# Designing a minibinder against a bacterial DUF1579 domain-containing protein

The target, a DUF1579 domain-containing protein from Bacteria: MNEHRRVKPEVGSRDFDFEFGEWEVQHRTKRADGTWLEFSGTSVTRPTMDGMGNVEENRFHKPGGVTRGLALRTYDAKADLWAIWWVDGRDPHAALDPPVKGRFVEGVGTFYADNIVDGKTIRTRYIWSKITARTARWEQALSMDAGATWDTNWIMEFRRQ

The binder to be edited, a 63-residue minibinder: MDEDEEFAAANELARRLERDPSNLSDEEAAVIVRALKNPSMSFPRKRQMYAALKLREARKRRQ

In silico complex, binder last:
Amino acid sequence: MNEHRRVKPEVGSRDFDFEFGEWEVQHRTKRADGTWLEFSGTSVTRPTMDGMGNVEENRFHKPGGVTRGLALRTYDAKADLWAIWWVDGRDPHAALDPPVKGRFVEGVGTFYADNIVDGKTIRTRYIWSKITARTARWEQALSMDAGATWDTNWIMEFRRQ
Amino acid sequence: MDEDEEFAAANELARRLERDPSNLSDEEAAVIVRALKNPSMSFPRKRQMYAALKLREARKRRQ
Repeated sequence: MNEHRRVKPEVGSRDFDFEFGEWEVQHRTKRADGTWLEFSGTSVTRPTMDGMGNVEENRFHKPGGVTRGLALRTYDAKADLWAIWWVDGRDPHAALDPPVKGRFVEGVGTFYADNIVDGKTIRTRYIWSKITARTARWEQALSMDAGATWDTNWIMEFRRQ
Repeated sequence: MDEDEEFAAANELARRLERDPSNLSDEEAAVIVRALKNPSMSFPRKRQMYAALKLREARKRRQ
């Protein structure tokens, strides 16, 4: 067998292909008082950059009306990593967070970023899990102790439209 | 005040403080403290909020 002839495709470049298309999403977000707000929304993800990235448009259907958010994801084949940025449509000119970065391993995507606020490091974690042709789950958590403990504050349950 | 109204109030306050960092009332400080717990607020915004609270604390000590 000639190993030279078999150029492997970029290993992780298709990791988000499951998300392409249109979804109904059930959201849970943690309020300042520690209670949870539940609301529905929609999500549409489309590829860009010839498949090396994608854009997800979210609509959030909350009691006060519809709000919007946008995720941009890009794959770095050399590093075998994804980067993910978030834009909150309620504050469209806010400076963006640095991206979370990570990858999928056996169907579970895990992504991290560190940010310093008031001299303290806050670590953000995204997890994509429970992925099938018709469902997916995403969650966000923060750690104040370098990943020893986590406070989940946002959960999205996707069902394909 | 619902979550979206609170988010909007905090962001408007952040923009005002960029122009004029003086005079943060007790009520405005409470808005900021709640906003720092919002899972959707960006870290640059959170840093602006913390900076405003620290300036208020420093001013109160001089009084």

Where does the binder sit? It covers a strand-rich face of the target with neighbouring loops. The target offers basic residues (Arg31, Lys62, Arg90), acidic ones (Asp88, Asp91, Asp97, Asp118) and a nonpolar patch around Val117 and Ile122. The binder brings helix 1, helix 2, a loop around residues 38 to 42, and helix 3.

How is any of this known? Every structure and every binding outcome here is computed, and none has been measured. Each variant is built on the incumbent, the best design so far.

## Helix 1 and the Phe43 contact

Would Phe7 to Glu, Ser40 to Asn and Phe43 to Asp together be considered an affinity-maturing change?

No, the set is predicted to erode affinity severely, and the incumbent stays. There, the binder's Phe7 lies against target Asp88, Arg90 and Asp91, Ser40 makes only light contact, and Phe43 packs on Asp97, Asn115, Val117 and Ile122. The variant has no reliable predicted placement. A likely factor is Asp43's negative charge, which suits neither the nonpolar residues nor Asp97, but the edits are not separated.

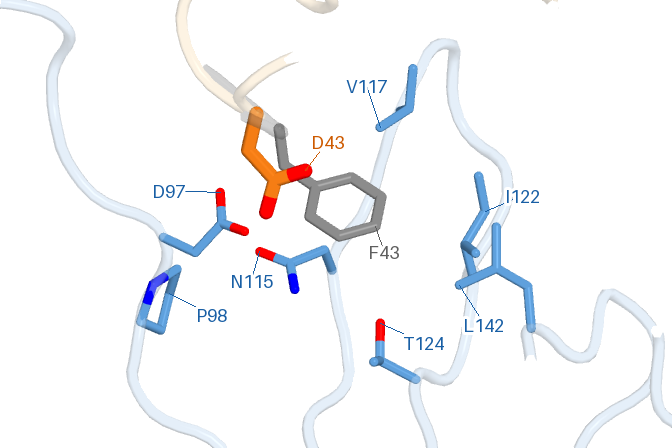
Phe43 to Asp laid onto the earlier design's pose, with the old side chain gray, the new one orange and target residues including Asp97, Val117 and Ile122 blue. These views use one predicted model apiece and draw its polar contacts as dashes; the text goes by what most predictions agree on, which may be fewer bonds.

If we make Glu3 to Asp, Phe7 to Lys and Lys46 to Tyr, do we lose affinity?

Yes, the predicted affinity falls a long way, so the incumbent is kept. Its Glu3 forms salt bridges with target Lys62 and Arg90, Phe7 packs beside Arg90 and its acidic neighbours, and Lys46 just reaches Val117. No trustworthy pose emerges for the variant. Lys7 may be part of the trouble, since it replaces an aromatic ring with a positive charge near Arg90.

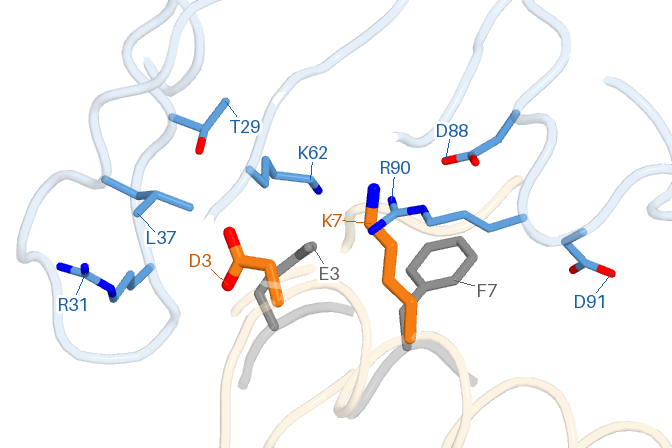
Phe7 to Lys and Glu3 to Asp laid onto the earlier design's pose, near target Lys62, Asp88, Arg90 and Asp91.

Does the binder bind the target better with Asp4 to Gln, Lys37 to Val, Phe43 to Gln and Tyr50 to Lys?

No, much worse by prediction, and the incumbent holds. Asp4 pairs with target Lys62 and Arg90, Lys37 packs on Ala32, Phe43 fills its mostly nonpolar site, and Tyr50 packs on Val117 and Asp118. The variant's pose is too uncertain to read new contacts. One plausible cost is Gln4, which is neutral and cannot keep the salt bridges.

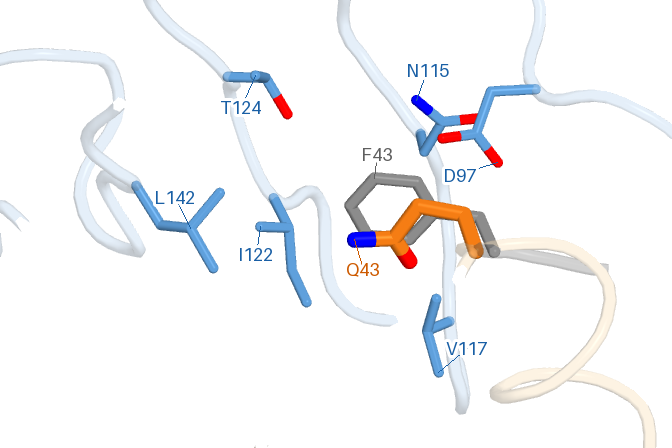
Phe43 to Gln laid onto the earlier design's pose, with target Asn115, Val117, Ile122 and Leu142 among the residues drawn.

## The edges of the site and helix 2

Would ordering Asp2 to Phe, Arg34 to Lys and Lys46 to Glu give me a better binder than I have now?

No, a far worse binder is expected, and the incumbent remains. All three positions touch the target only lightly: Asp2 near Gly64, Arg34 near Ala32, Lys46 near Val117. The variant's placement cannot be modelled with confidence, and such slim contacts do not explain so large a drop.

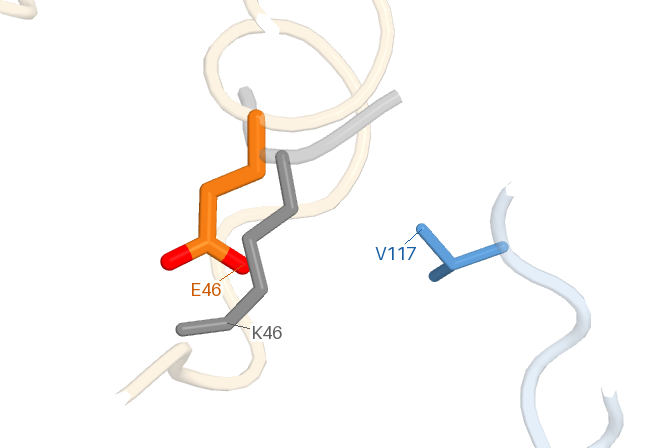
Lys46 to Glu laid onto the earlier design's pose, beside target Val117.

Does the Val33 to Ser variant show enhanced affinity over the running best?

Yes, it is predicted to be enhanced, and it becomes the incumbent. Residue 33, on helix 2, has no steady target contact as Val or as Ser. The one recorded change is a loss, as Phe7 no longer packs on target Asp91. The contacts therefore leave the gain unexplained.

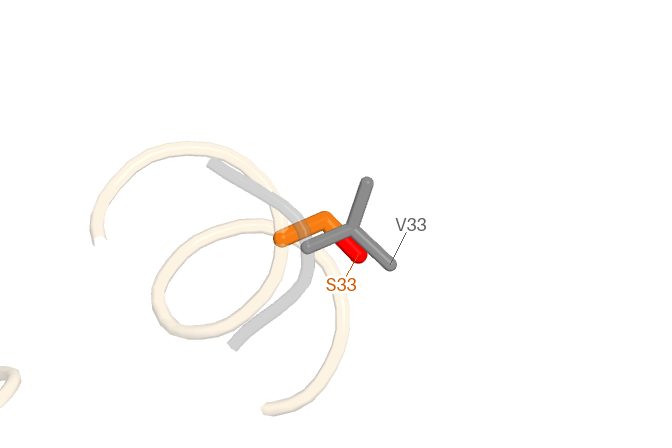
Val33 to Ser on helix 2, with no target residue close enough to be drawn.

## The charged residues of helix 1

Would Asp2 to Asn, Arg15 to Asn and Arg45 to Tyr together be considered an affinity-maturing change?

No, predicted affinity erodes heavily, and the Ser33 design stays the incumbent. In it, Arg15 on helix 1 and Arg45 on helix 3 both form salt bridges with target Asp91, while Asp2 only brushes Gly64. The variant yields no dependable pose. Removing both positive partners of Asp91 at once probably hurts, though the set cannot say which edit matters most.

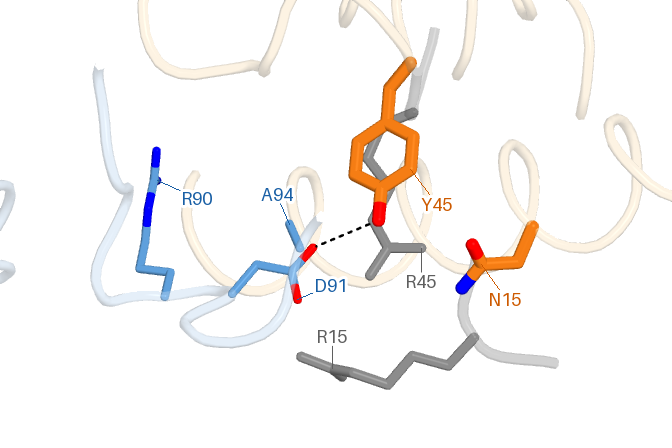
Arg45 to Tyr and Arg15 to Asn, near target Arg90, Asp91 and Ala94.

If we make Glu3 to Ile, do we lose affinity?

Yes, affinity is predicted to fall, plainly though not drastically, and the incumbent is unchanged. Glu3 packs on target Leu37 and forms salt bridges with Lys62 and Arg90. Ile3 keeps the Leu37 packing but loses both salt bridges. As this is a single edit, the drop belongs to it, and the missing negative charge is the likely reason.

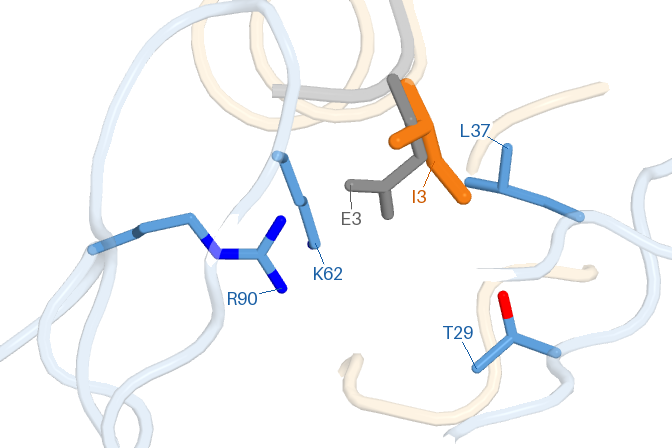
Glu3 to Ile, with target Thr29, Leu37, Lys62 and Arg90.

Does the binder bind the target better with Asp4 to Glu, Arg15 to Lys, Arg47 to Tyr and Tyr50 to Lys?

No, the prediction is much worse, and the incumbent stands. Glu4 keeps the salt bridges to target Lys62 and Arg90 but not the packing on Lys62. Lys15 loses Asp91. Tyr47 still reaches Asn115 and Val117 but drops Arg47's hydrogen bond to the backbone of Ile116. Lys50 trades Tyr50's hydrogen bond to Asp118 for a salt bridge. Pro39 also loses its backbone hydrogen bond to Gln140. The fall perhaps reflects these combined losses, which one new salt bridge does not offset.

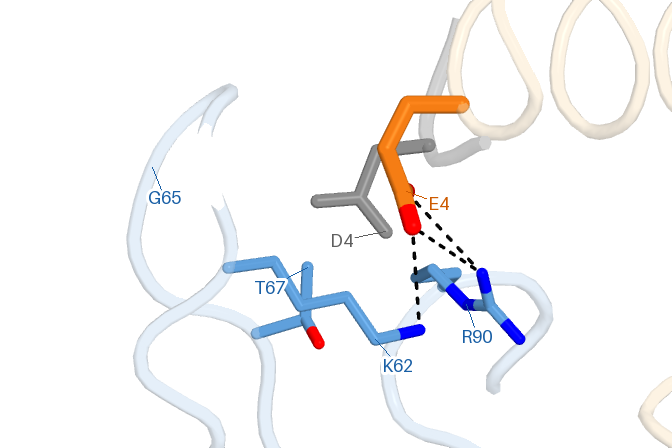
Asp4 to Glu, with target Lys62, Gly65, Thr67 and Arg90.

## The loop and the start of helix 3

Would ordering Asn38 to Asp, Ser40 to Gly and Pro44 to Ser give me a better binder than I have now?

Yes, a better binder is predicted, and this becomes the incumbent. Asn38 barely meets target Arg90, while Asp38 forms a salt bridge with it. Gly40 gives up Ser40's hydrogen bonds to Trp86 and Asp88. Ser44 stays packed on Ala95, loses Leu96, and gains a side-chain hydrogen bond to the backbone of Ala95 and a backbone one to Asp97. Glu3 shifts from Lys62 and Arg90 to Arg31, and Phe7 from Asp88 to Asp91. The opposite charges of Asp38 and Arg90 probably help, but the gain belongs to the set.

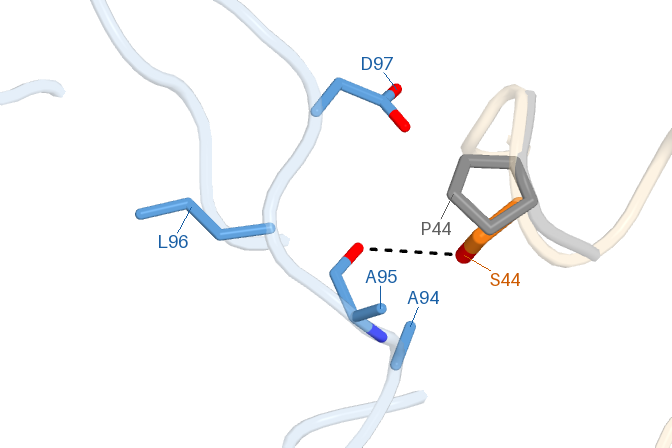
Pro44 to Ser, with target Ala94, Ala95, Leu96 and Asp97.

Does the Ser42 to Ala variant show enhanced affinity over the running best?

No, it is predicted to be comparable, and the incumbent is retained. Residue 42 only grazes target Ala94, Ala95 and Asp97, before and after. Elsewhere Tyr50 moves from Val117 to Asp118, Gly40 gains a backbone hydrogen bond to Trp86, and Arg45 loses its packing on Asp91. With so light a contact, the hydroxyl seems to contribute little here.

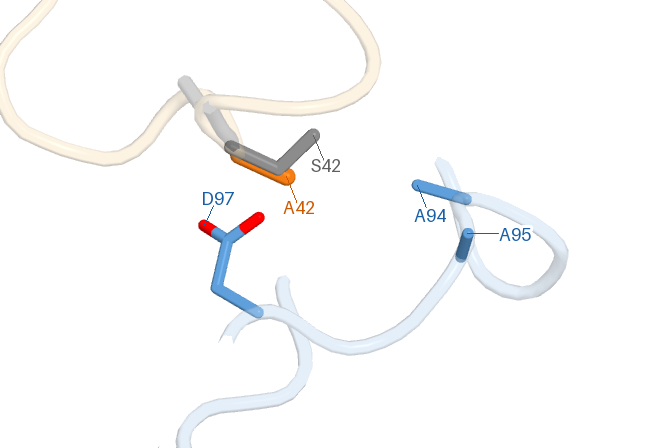
Ser42 to Ala, with target Ala94, Ala95 and Asp97.

Would Arg34 to Leu, Asp38 to Gly and Tyr50 to Phe together be considered an affinity-maturing change?

No, affinity is predicted to erode sharply, and the incumbent remains. Leu34 loses the packing on target Ala32, Gly38 loses the salt bridge with Arg90, and Phe50 packs on Asp118 instead of Val117. Pro39 also leaves Asn153. Glu3 regains Lys62 in place of Arg31, and Asn11 gains contacts at Arg90 and Asp91, yet the total is poor. Gly38, having no side chain to offer Arg90, is a likely contributor.

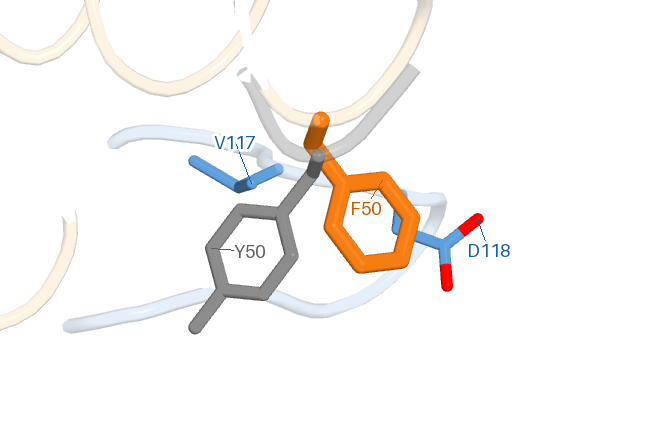
Tyr50 to Phe, with target Val117 and Asp118.

## The Val117 side of helix 3

If we make Glu6 to Ile, Ala14 to Ile, Lys46 to Met and Tyr50 to Val, do we lose affinity?

No, we are predicted to gain it, and this variant becomes the incumbent. Residues 6 and 14 on helix 1 have no steady target contact before or after. Met46 packs on target Val117, as Lys46 does, and Val50 packs on both Val117 and Asp118, where Tyr50 has only Val117. Uncharged Met46 and nonpolar Val50 plausibly suit Val117, though the share of each edit is unknown.

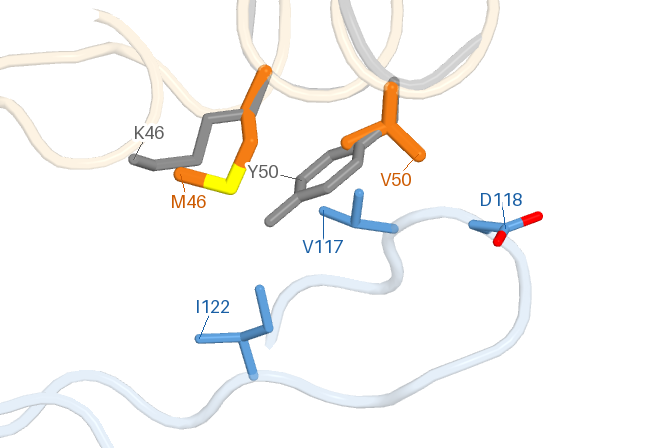
Tyr50 to Val and Lys46 to Met, with target Val117, Asp118 and Ile122.

Does the binder bind the target better with Pro39 to Gln, Ser42 to Ala, Arg47 to Ala and Lys54 to Arg?

No, far worse by prediction, so the incumbent is kept. Pro39 packs on target Thr29, Asn153 and Trp154, and its backbone bonds to Gln140. Arg47 hydrogen-bonds to Asn115 and the backbone of Ile116 and packs on Val117. Lys54 pairs with Asp118, and Ser42 is marginal. The variant's pose is unreliable. Ala47 is too small and nonpolar to replace Arg47's contacts, a probable part of the loss.

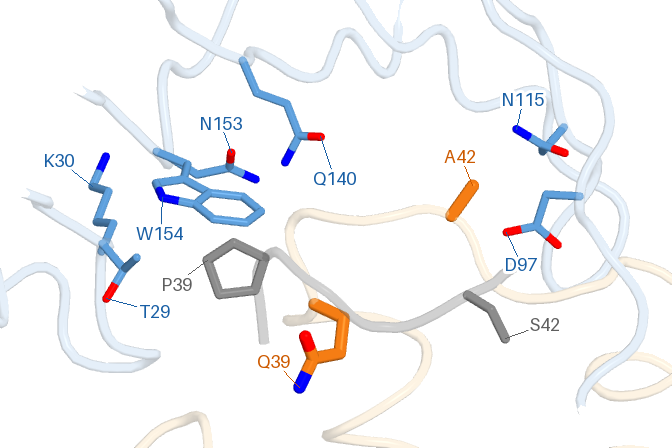
Pro39 to Gln and Ser42 to Ala, with target Thr29, Gln140, Asn153 and Trp154 among the residues drawn.

Would ordering Asp2 to Asn, Asp38 to Glu, Ser42 to Asp and Arg47 to Tyr give me a better binder than I have now?

No, a much worse binder is predicted, and the incumbent stays. Asp38 has its salt bridge with target Arg90, Arg47 its bonds to Asn115 and Ile116, and Asp2 and Ser42 only slight contacts. No firm pose is found for the variant. Asp42 may add an unwelcome negative charge near Asp97, but the edits cannot be told apart.

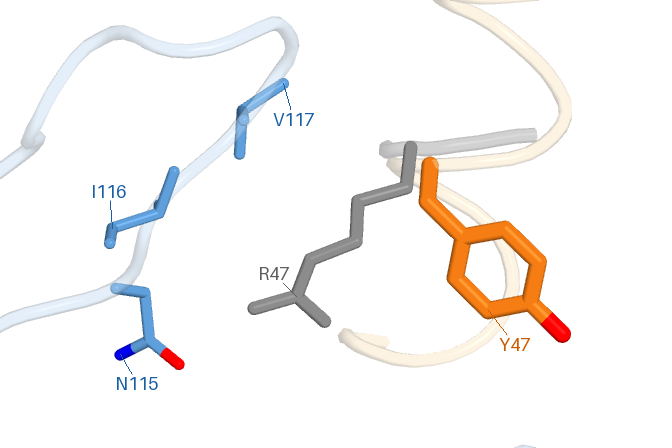
Arg47 to Tyr laid onto the earlier design's pose, with target Asn115, Ile116 and Val117.

## Helix 1 beside Asp91, and a distant loop

Does the Asn11 to Leu variant show enhanced affinity over the running best?

No, it is predicted to be comparable, and the incumbent is unchanged. Asn11 scarcely meets target Asp91, whereas Leu11 packs on it. That extra contact probably earns little because a nonpolar side chain is a poor match for a charged one.

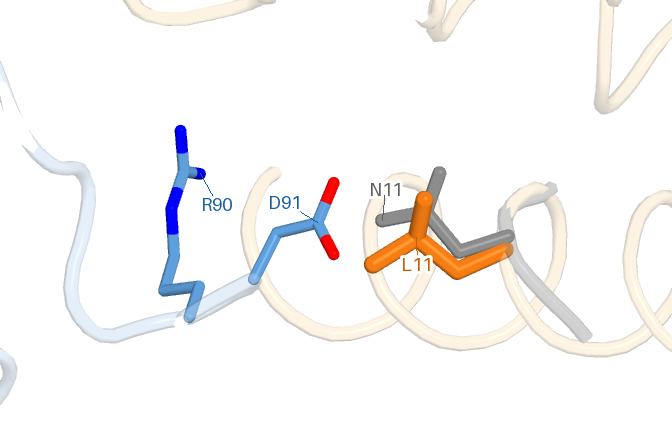
Asn11 to Leu, with target Arg90 and Asp91.

Would Ser22 to Gly be considered an affinity-maturing change?

No, predicted affinity stays flat, and the incumbent is kept. Residue 22 lies in a loop with no steady target contact in either form, which fits the lack of effect.

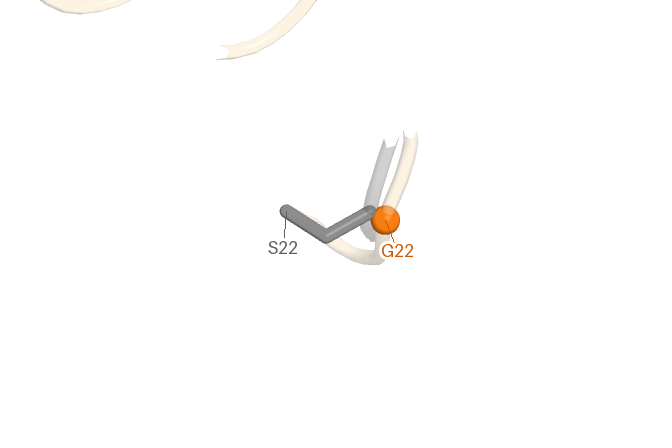
Ser22 to Gly, with no target residue close enough to be drawn.

## What this target wants from a binder

Which design is best overall? It is the variant that brings in Ile6, Ile14, Met46 and Val50, on top of Ser33, Asp38, Gly40 and Ser44. It is predicted to bind far better than the start.

The best design: MDEDEIFAAANELIRRLERDPSNLSDEEAAVISRALKDPGMSFSRMRQMVAALKLREARKRRQ

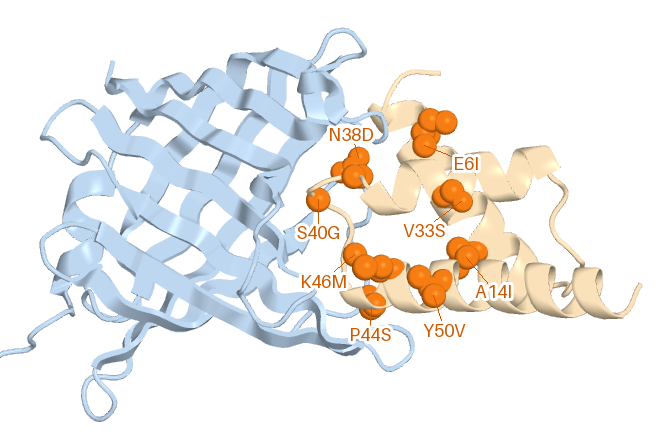
The whole final complex, with the target pale blue, the binder pale orange and the side chains that differ from the start as orange spheres.

Which positions carry the interface, and what do they need? The predictions favor acidic side chains facing the target's basic patch: Glu3, Asp4 and Asp38. Only the loss of Glu3 is tested alone. Opposite Asp91 and Asp118 they favor basic ones, Arg45 and Lys54. Phe43 belongs by the nonpolar patch, and Phe7 beside Arg90 and Asp91. Met46 and Val50 suit Val117 as part of a winning set. Arg47 looks valuable for its bonds to Asn115 and Ile116, as every set replacing it does much worse. Pro39 and Ser44 complete the contact along the loop and the start of helix 3.

What should be avoided? The predictions disfavor Ile at position 3. They also count against polar or charged replacements for Phe43 and Phe7, and Lys at position 50, though always within larger sets. Ser42 to Ala, Asn11 to Leu and Ser22 to Gly change little. Val33 to Ser is a reminder that a residue away from the target can still matter, for reasons the contacts do not show.